# Recognition of an Aenigmarchaeota phage protein by a nanobody

Target, a phage protein from unclassified Aenigmarchaeota (possibly a single domain): MKELIGRLEDEPIKKVKFTRGTVSLEYDGKKLKNRIVIEEHETFVGRWDIDINAVYVDNDLDELDMQAVAVHETIEKYVSQKYDLDPYKEAHYIATVKEREFLKRHRKDWKSHQIKVGKVWRKEAKRTY

Starting binder, a 125-residue nanobody: QVQLQESGGGLVQAGGSLRLSCAASGRTSSILQMGWFRQAPGKEREFVAAILWSDGDTKYVDSVKGRFTISRDNSKNTVYLEMNSLKPEDTAVYYCGASNSVAYGDPFPVPYNYWGQGTQVTVSS

Modelled complex:
């Protein structure tokens, strides 16, 4: 477990592309691709569903922030399913590291991104609960 | 595709107890959490309690904390809501829900994709 998490944390994302409503990237020796579905009512910033070949992102985010969330969801889905990692613990942690790595490459401030994400999350949480 | 069937509702005196059950069938391997919601006449459906399928972590609405307990039996794909110290304001149709979604960050909240038909709980004063 600890060695696996360390390896996955250190494994870089590569060749990240956003084309025709799709995110694609290379990670862990695999080519990962998901359709990006933009939603306003049920996304809670971002989500993925079991058995659906898509990731969902909230339309209240700016494009770069949406792209970072799409990277997060793609990585989280992959490591959760391939390695049976808890999507709210180890998989979420790894996905957050890759989300931050993506933003750093695009010179986007991590704290600024987290503030925007937090505002969207709190808005959706009040609407649902 | 998941089907949910609630049972255990009924009429009870204030201060009494009931235990609701919700059995899941179909593609139950897709379930990541289950929960209970309730709807009183003329009101919106409100969250009551939820439980994560992986580790059993729970969340409750403040008004039921200490009185209601959500639990699960993974071998039966069933969740329970043990309701104690019932009050007339707990009167509602109680709905079981299930989610196959992983939301960004916190598992509570998350969208619920499957719903049961509901079971009536009536608490007389």
């Amino acid at each position: 477990m600890k060695e696996l998490i360390g390896r996955l944390e250190d494994e870089p994302i590569k060749k990240v592309k956003f084309t025709r409503g799709t995110v694609s990237l290379e990670y862990d020796g695999k080519k990962l691709k998901n359709r990006i579905v933009i939603e306003e009512h049920e996304t809670f910033v971002g989500r993925w569903d079991i058995d659906i070949n898509a990731v969902y992102v909230d339309n209240d985010l700016d494009e770069l922030d949406m792209q970072a969330v799409a990277v997060h969801e793609t990585i989280e889905k992959y490591v959760s399913q391939k390695y049976d990692l808890d999507p709210y613990k180890e998989a979420h942690y790894i996905a957050t590291v890759k989300e931050r790595e993506f933003l750093k490459r695009h010179r986007k401030d991590w704290k600024s991104h987290q503030i925007k994400v937090g505002k969207v999350w709190r808005k959706e949480a009040k609407r649902t609960y | 595709q998941v089907q949910l069937q609630e049972s255990g509702g009924g009429l009870v005196q204030a201060g009494g107890s009931l235990r609701l059950s919700c059995a899941a069938s179909g593609r139950t391997s897709s379930i990541l959490q289950m929960g209970w919601f309730r709807q009183a006449p003329g009101k919106e459906r409100e969250f009551v309690a939820a439980i994560l399928w992986s580790d059993g972590d729970t969340k409750y609405v403040d008004s039921v904390k200490g009185r209601f307990t959500i639990s699960r039996d993974n071998s039966k794909n069933t969740v329970y809501l043990e309701m104690n110290s019932l009050k007339p304001e707990d009167t509602a149709v109680y709905y079981c829900g299930a989610s196959n979604s992983v939301a960004y960050g916190d598992p509570f909240p998350v969208p619920y994709n499957y719903w049961g038909q509901g079971t009536q709980v009536t608490v007389s004063s």

The site comprised the target's V45–D49 strand, loops bearing F44, I50, D51, D86–Y88 and Y129, and helices bearing H72, H92, E99 and W121. The binder's CDR3 ran along the strand, pairing backbone to backbone with target G46, W48 and I50, while CDR1 and CDR2 met the neighboring loops. Residues are numbered sequentially along each chain, without antibody conventions.

All structures and binding effects were computed, and none was measured. Each design applied changes to the best binder so far, called the template, and these were carried forward only if it surpassed that template.

## 1. Binder positions 108 and 109

The F108->M, P109->Y variant's predicted affinity for the target fell sharply. In CDR3, P109 had nestled against target F44, A125, T128 and Y129, whereas F108 only grazed Y129. Replacing proline both frees the backbone and alters the packing surface, but the variant could not be placed reliably, and the cause remained open.

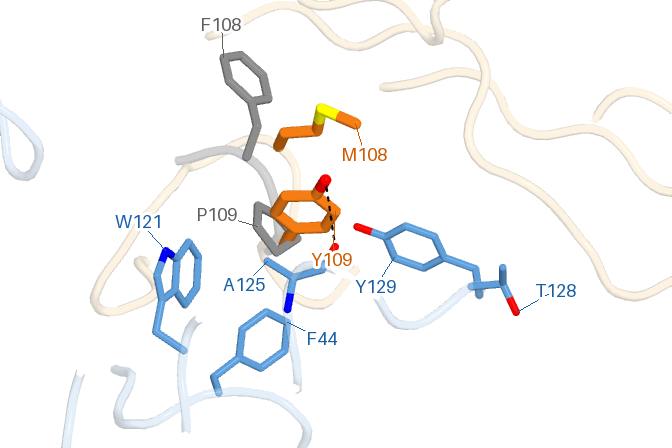
P109->Y and F108->M near target F44, A125 and Y129, with old side chains gray, new ones orange and target residues blue. The close-ups each come from a single predicted structure, whose polar contacts are dashed; the text goes by what most predictions agree on, which may be fewer bonds.

## 2. Binder positions 104 and 108

Y104->N with F108->R was predicted to make the nanobody bind far worse. Y104 had reached from CDR3 to target V45, G46, V69, H72 and V117, and hydrogen-bonded to E99. Asparagine is probably too short to span that space, although no dependable structure emerged and the change at 108 may have contributed.

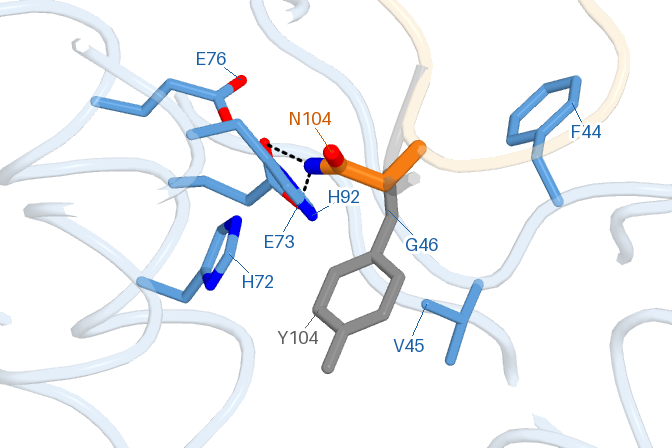
Y104->N near target V45, G46 and H72.

## 3. Binder positions 104 and 111

The binder with Y104->F and P111->W was a much weaker predicted hit than the template. Phenylalanine kept the ring but lacked the hydroxyl suited to target E99. Tryptophan added bulk where CDR3's P111 had rested on target F44 and R47. The binding mode became uncertain, and either change could have been responsible.

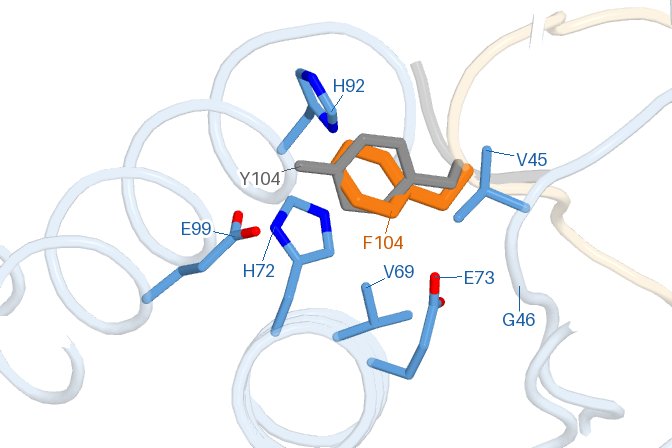
Y104->F near target V69, H72 and E99.

## 4. Binder positions 27, 54, 106 and 108

The computed consequence of R27->G, S54->N, D106->G and F108->K was greatly weakened binding. The glycines removed side chains that had formed a salt bridge from CDR1 to target D51 and packed from CDR3 against target W121. They may also have loosened both loops. S54 and F108 had made only marginal contact. Without a trustworthy complex, the effects could not be separated.

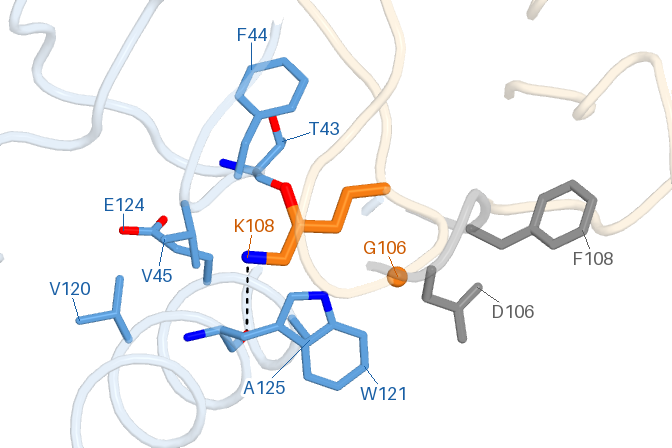
F108->K and D106->G near target F44, W121 and E124.

## 5. Binder positions 32 and 110

With L32->F and V110->A, the complex was expected to form less readily. Residue 32 in CDR1 still lay against target I50, and residue 110 in CDR3 kept its backbone hydrogen bond to target Y129. Binder S101 even gained a hydrogen bond to target R47. The contacts did not explain the decline.

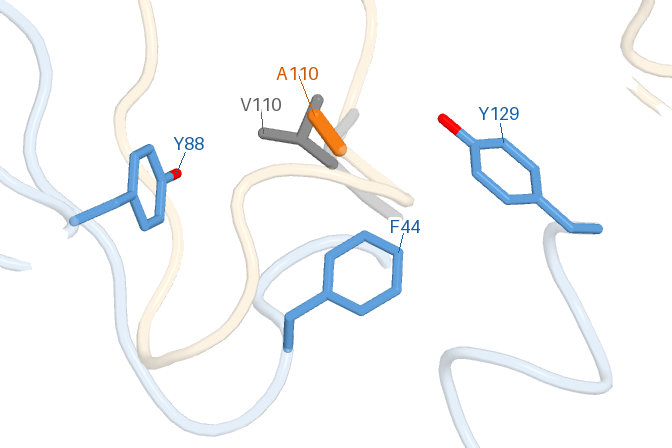
V110->A near target F44, Y88 and Y129.

## 6. Binder positions 30 and 107

Benchmarked against the template, the S30->R, P107->V variant ranked lower for predicted binding. In CDR1, arginine replaced serine's hydrogen bond to target D51 with a salt bridge and added packing on I50. In CDR3, valine met target Y88 as proline had. Losing proline's rigidity may have outweighed the new ion pair, or a second arginine at D51, alongside binder R27, may have offered little.

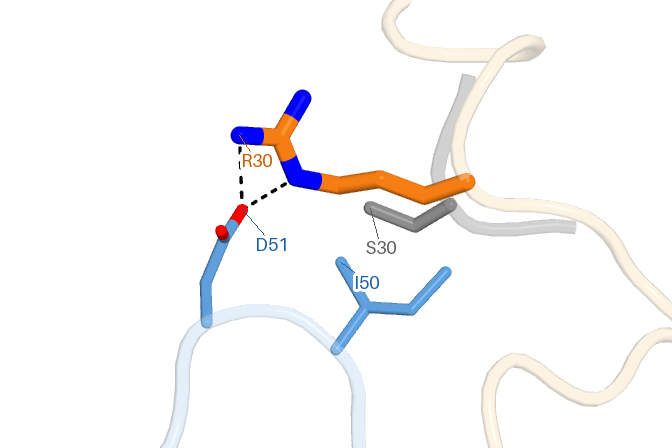
S30->R near target I50 and D51.

## 7. Binder positions 27 and 103

The R27->W, A103->F variant's modelled affinity dropped steeply. Tryptophan could not reproduce the salt bridge to target D51. A103 sat within the stretch of CDR3 that followed the target strand, its backbone bonded to target Y88, and a phenyl ring may have crowded it. No reliable structure was available to check either idea.

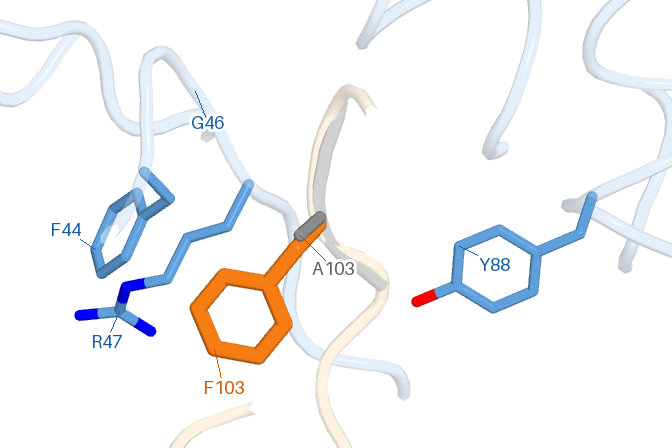
A103->F near target F44, R47 and Y88.

## 8. Binder positions 108 and 112

F108->Y together with Y112->P was predicted to make binding much poorer. Both original CDR3 residues only brushed target Y129, yet the variant had no well-defined placement. Proline might have distorted the loop, or F108 might have supported the loop's own fold, since every change there so far had accompanied a large loss.

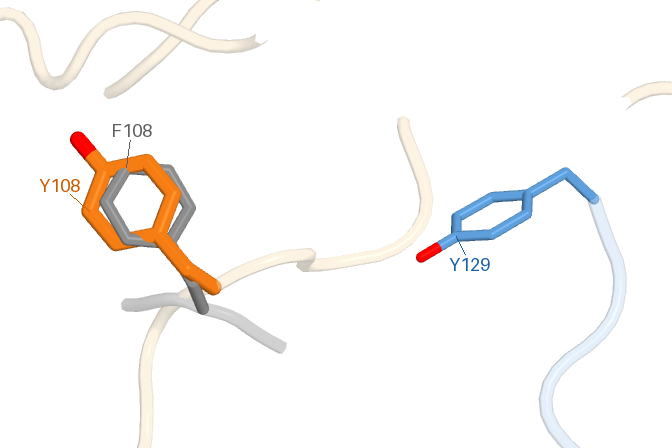
F108->Y near target Y129.

## 9. Binder positions 29, 32, 55 and 102

The binder carrying S29->D, L32->Y, D55->A and V102->P was a weaker predicted hit than the template, with an uncertain binding mode. V102 had paired with the backbone of target W48, and proline lacks the amide hydrogen that such pairing commonly uses. Alanine at CDR2 position 55 removed both a salt bridge to target K89 and a like charge near D86. The two CDR1 changes, beside target I50, further obscured the cause.

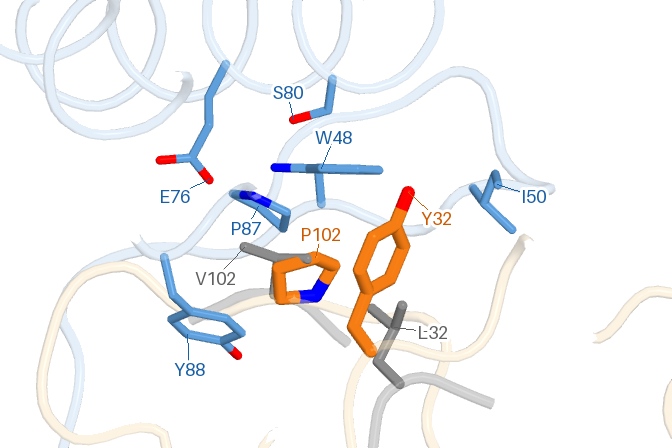
V102->P and L32->Y near target W48, I50 and P87.

## 10. Binder positions 102 and 109

The predicted consequence of V102->A and P109->F was strengthened binding, and this design became the template. Alanine retained the backbone pairing with target W48 and the packing on W48 and P87, giving up valine's contact with Y88. Phenylalanine left proline's former partners and lay against target T43 and R127.

Elsewhere, binder L32 reached target W48, L52 met Y88 and S54 hydrogen-bonded to D86, while D106 left W121. The smaller residue at 102 may have let CDR1 and CDR2 settle closer, although neither change was tested alone.

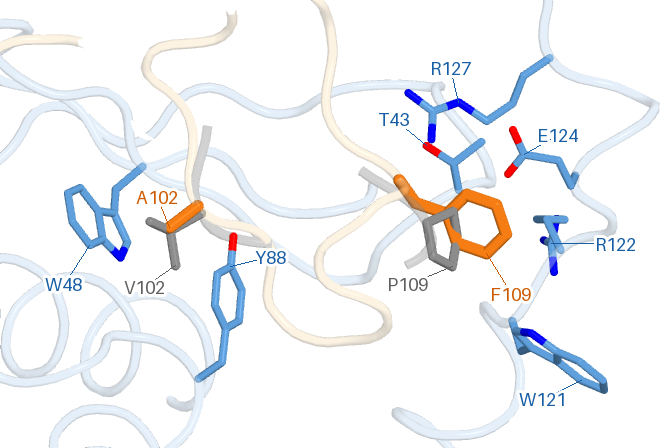
V102->A and P109->F near target W48, Y88, T43 and R127.

## 11. Binder positions 101 and 104

With S101->N and Y104->R, the complex was expected to form more readily, and both changes entered the template. Serine had hydrogen-bonded to target D49. Asparagine, whose amide both donates and accepts, engaged R47 as well.

Arginine preserved the backbone pairing with target V45 and G46 and turned tyrosine's hydrogen bond to E99 into a salt bridge. It packed on target V45, H72, H92 and W121 but no longer on V69 or V117. A long side chain with a cationic tip plausibly suited this recess, with its aromatic walls and acidic partner. Binder N100 and N113 also gained hydrogen bonds to target D51 and D49, respectively.

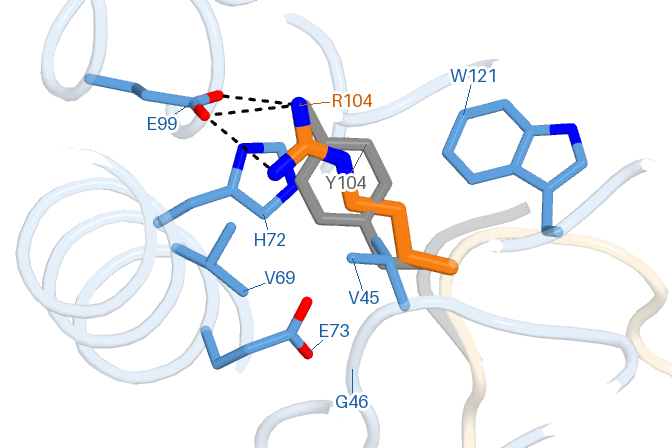
Y104->R near target H72, E99 and W121.

## 12. Binder positions 27 and 114

Set against the new template, the R27->A, Y114->R variant ranked far lower for predicted binding. The salt bridge to target D51 disappeared. Arginine at CDR3 position 114, where tyrosine had skimmed D51, found no lasting partner. This echoed the earlier losses with glycine and tryptophan at 27 and suggested that the ion pair mattered, though each replacement came with other changes.

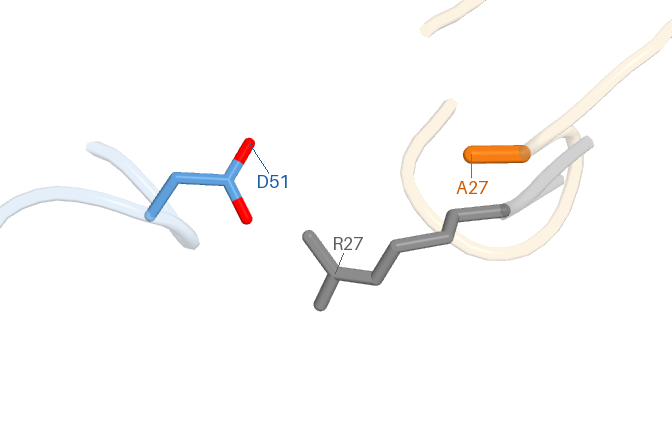
R27->A near target D51.

## 13. Binder positions 102 and 103

The A102->L, A103->Y variant's computed affinity decreased greatly, and no credible complex was obtained. The two alanines had fitted against target W48, P87 and F44 while their backbones bonded to W48 and Y88. Larger side chains probably held this segment away from the strand, in keeping with the design containing phenylalanine at 103.

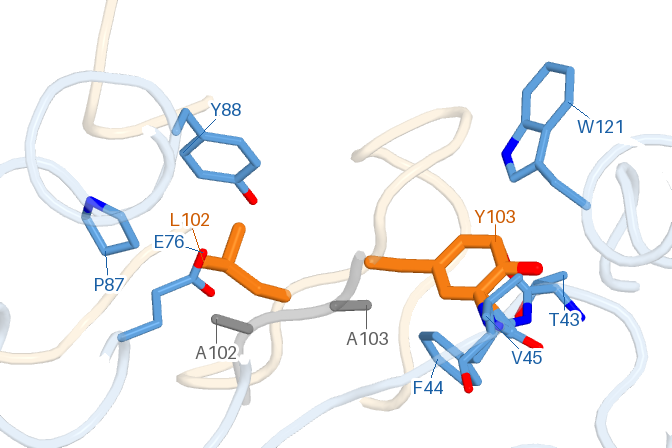
A102->L and A103->Y near target F44, P87 and Y88.

## 14. Binder positions 104 and 109

R104->Q with F109->Q was predicted to leave the nanobody binding far worse. Glutamine at 104 kept the backbone pairing and packing partners, but exchanged the salt bridge with target E99 for a hydrogen bond to E73. Glutamine at 109 touched target T43 and F44 and lost R127. Reaching E99 therefore seemed more valuable than simply occupying the recess, although removing the ring at 109 may also have been costly.

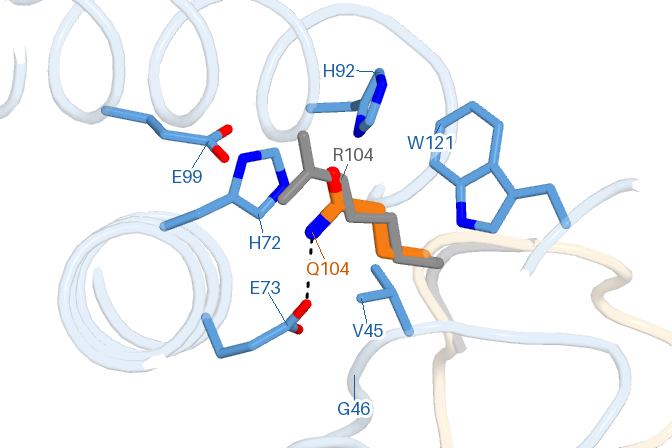
R104->Q near target H72, E73 and E99.

## 15. Binder positions 32 and 55

The binder with L32->I and D55->Y was a comparable predicted hit to the template, which was retained. Isoleucine kept contact with target W48 but not I50. Tyrosine packed against target K89 in place of the salt bridge and removed the negative charge near D86. Relief of that repulsion may have offset the lost attraction.

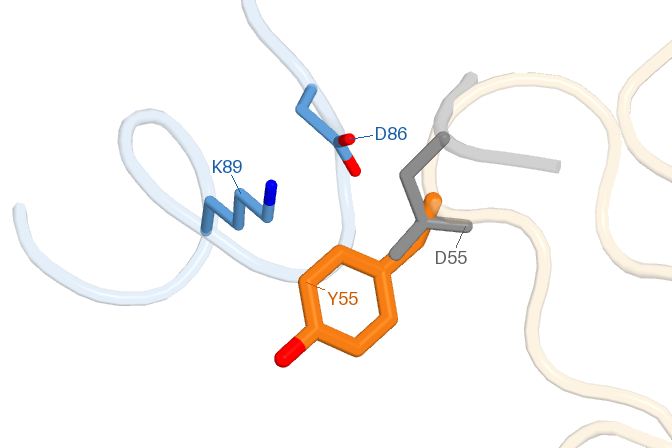
D55->Y near target D86 and K89.

## 16. Binder positions 54 and 108

The modelled consequence of S54->G and F108->R was much weaker binding. Glycine gave up serine's hydrogen bond and packing with target D86. Arginine, like phenylalanine, scarcely met target Y129, but binder F37 and V110 lost their hold on that residue and F109 left target R127. Position 108 may thus have helped to position its neighbors.

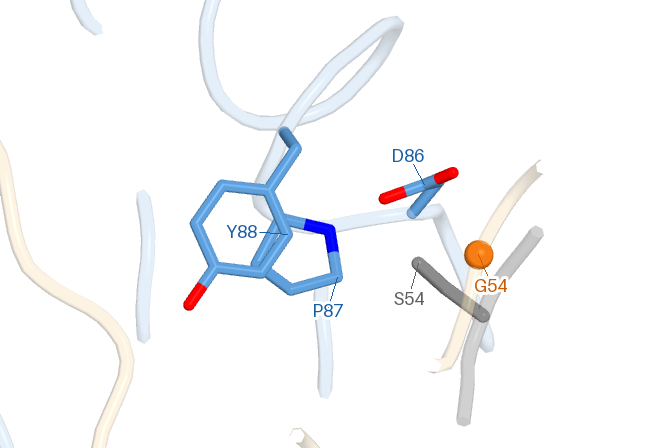
S54->G near target D86, P87 and Y88.

## 17. Binder positions 30, 100, 104 and 108

With S30->L, N100->R, R104->H and F108->L, the complex was expected to form far less readily. Leucine at 30 added contact with target P87, and arginine at 100 formed a salt bridge with D51. However, histidine at 104 hydrogen-bonded to target H72 and no longer engaged E99. Residues 108 and 37 of the binder left target Y129, and L32 left W48 and I50. These losses apparently outweighed the additions.

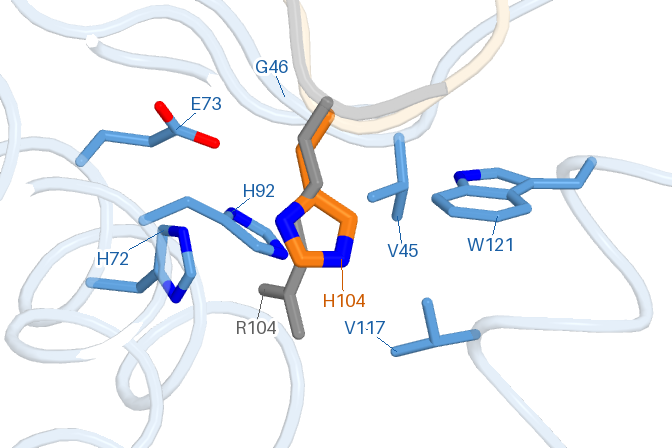
R104->H near target H72, H92 and W121.

## 18. Binder positions 32, 55, 57 and 100

Compared with the template, the L32->I, D55->S, D57->R, N100->Y variant ranked higher for predicted binding, and its changes were kept. Tyrosine preserved the backbone pairing with target I50 and replaced a hydrogen bond to D51 with packing across I50 and D51. Isoleucine covered target W48 and I50 as leucine had.

In CDR2, serine ended both the repulsion from target D86 and the salt bridge to K89, while position 57 made no persistent contact before or after. Broader packing and a less acidic CDR2 were both plausible contributors.

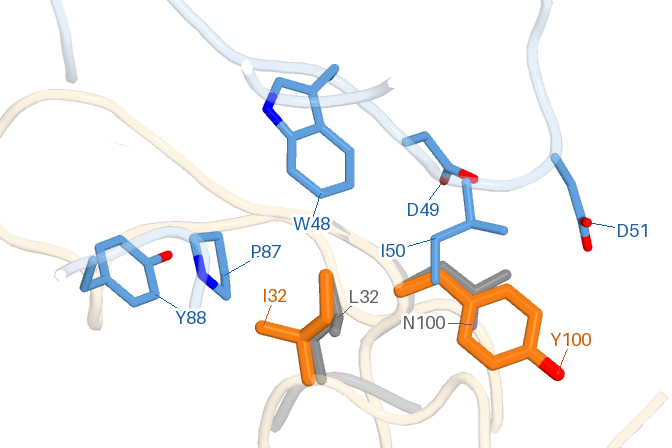
N100->Y and L32->I near target W48, I50 and D51.

## The resulting binder

Design 18 was the best overall, with a confidently modelled interface and far better predicted binding than the start. It combined L32->I, D55->S, D57->R, N100->Y, S101->N, V102->A, Y104->R and P109->F.

Final sequence: QVQLQESGGGLVQAGGSLRLSCAASGRTSSIIQMGWFRQAPGKEREFVAAILWSSGRTKYVDSVKGRFTISRDNSKNTVYLEMNSLKPEDTAVYYCGASYNAARGDPFFVPYNYWGQGTQVTVSS

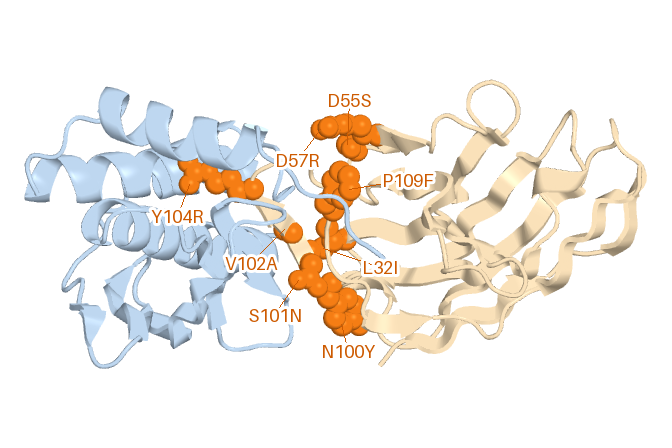
The whole final complex, with the target pale blue, the binder pale orange and side chains that differ from the start shown as orange spheres.

## What the target asked of a binder

Because changes always came in groups, individual preferences remained inferences. The predictions favored a CDR3 whose residues 100–104 paired with the target backbone from V45 to I50. Along that segment they favored an aromatic residue at 100 over target I50 and D51, an amide at 101 for R47 and D49, and small residues at 102 and 103. Position 104 needed to reach target E99, with arginine appearing in the best designs and tyrosine also making the link.

Around this core, the predictions favored binder R27 opposite target D51, an aliphatic residue at 32 on W48 and I50, and serine at 54 with a neutral residue at 55 beside D86. Binder P107 on target Y88, F109 on E124 and R127, and P111 on R47 completed the CDR3 surface, while Y112 and the framework residues F37, R45 and W115 gathered around target Y129.

The predictions disfavored added bulk at binder positions 102 and 103, proline within the paired segment, and loss of the links to target D51 or E99. They also argued for leaving binder F108 alone: it made little direct contact, yet every design that replaced it was predicted to bind far worse.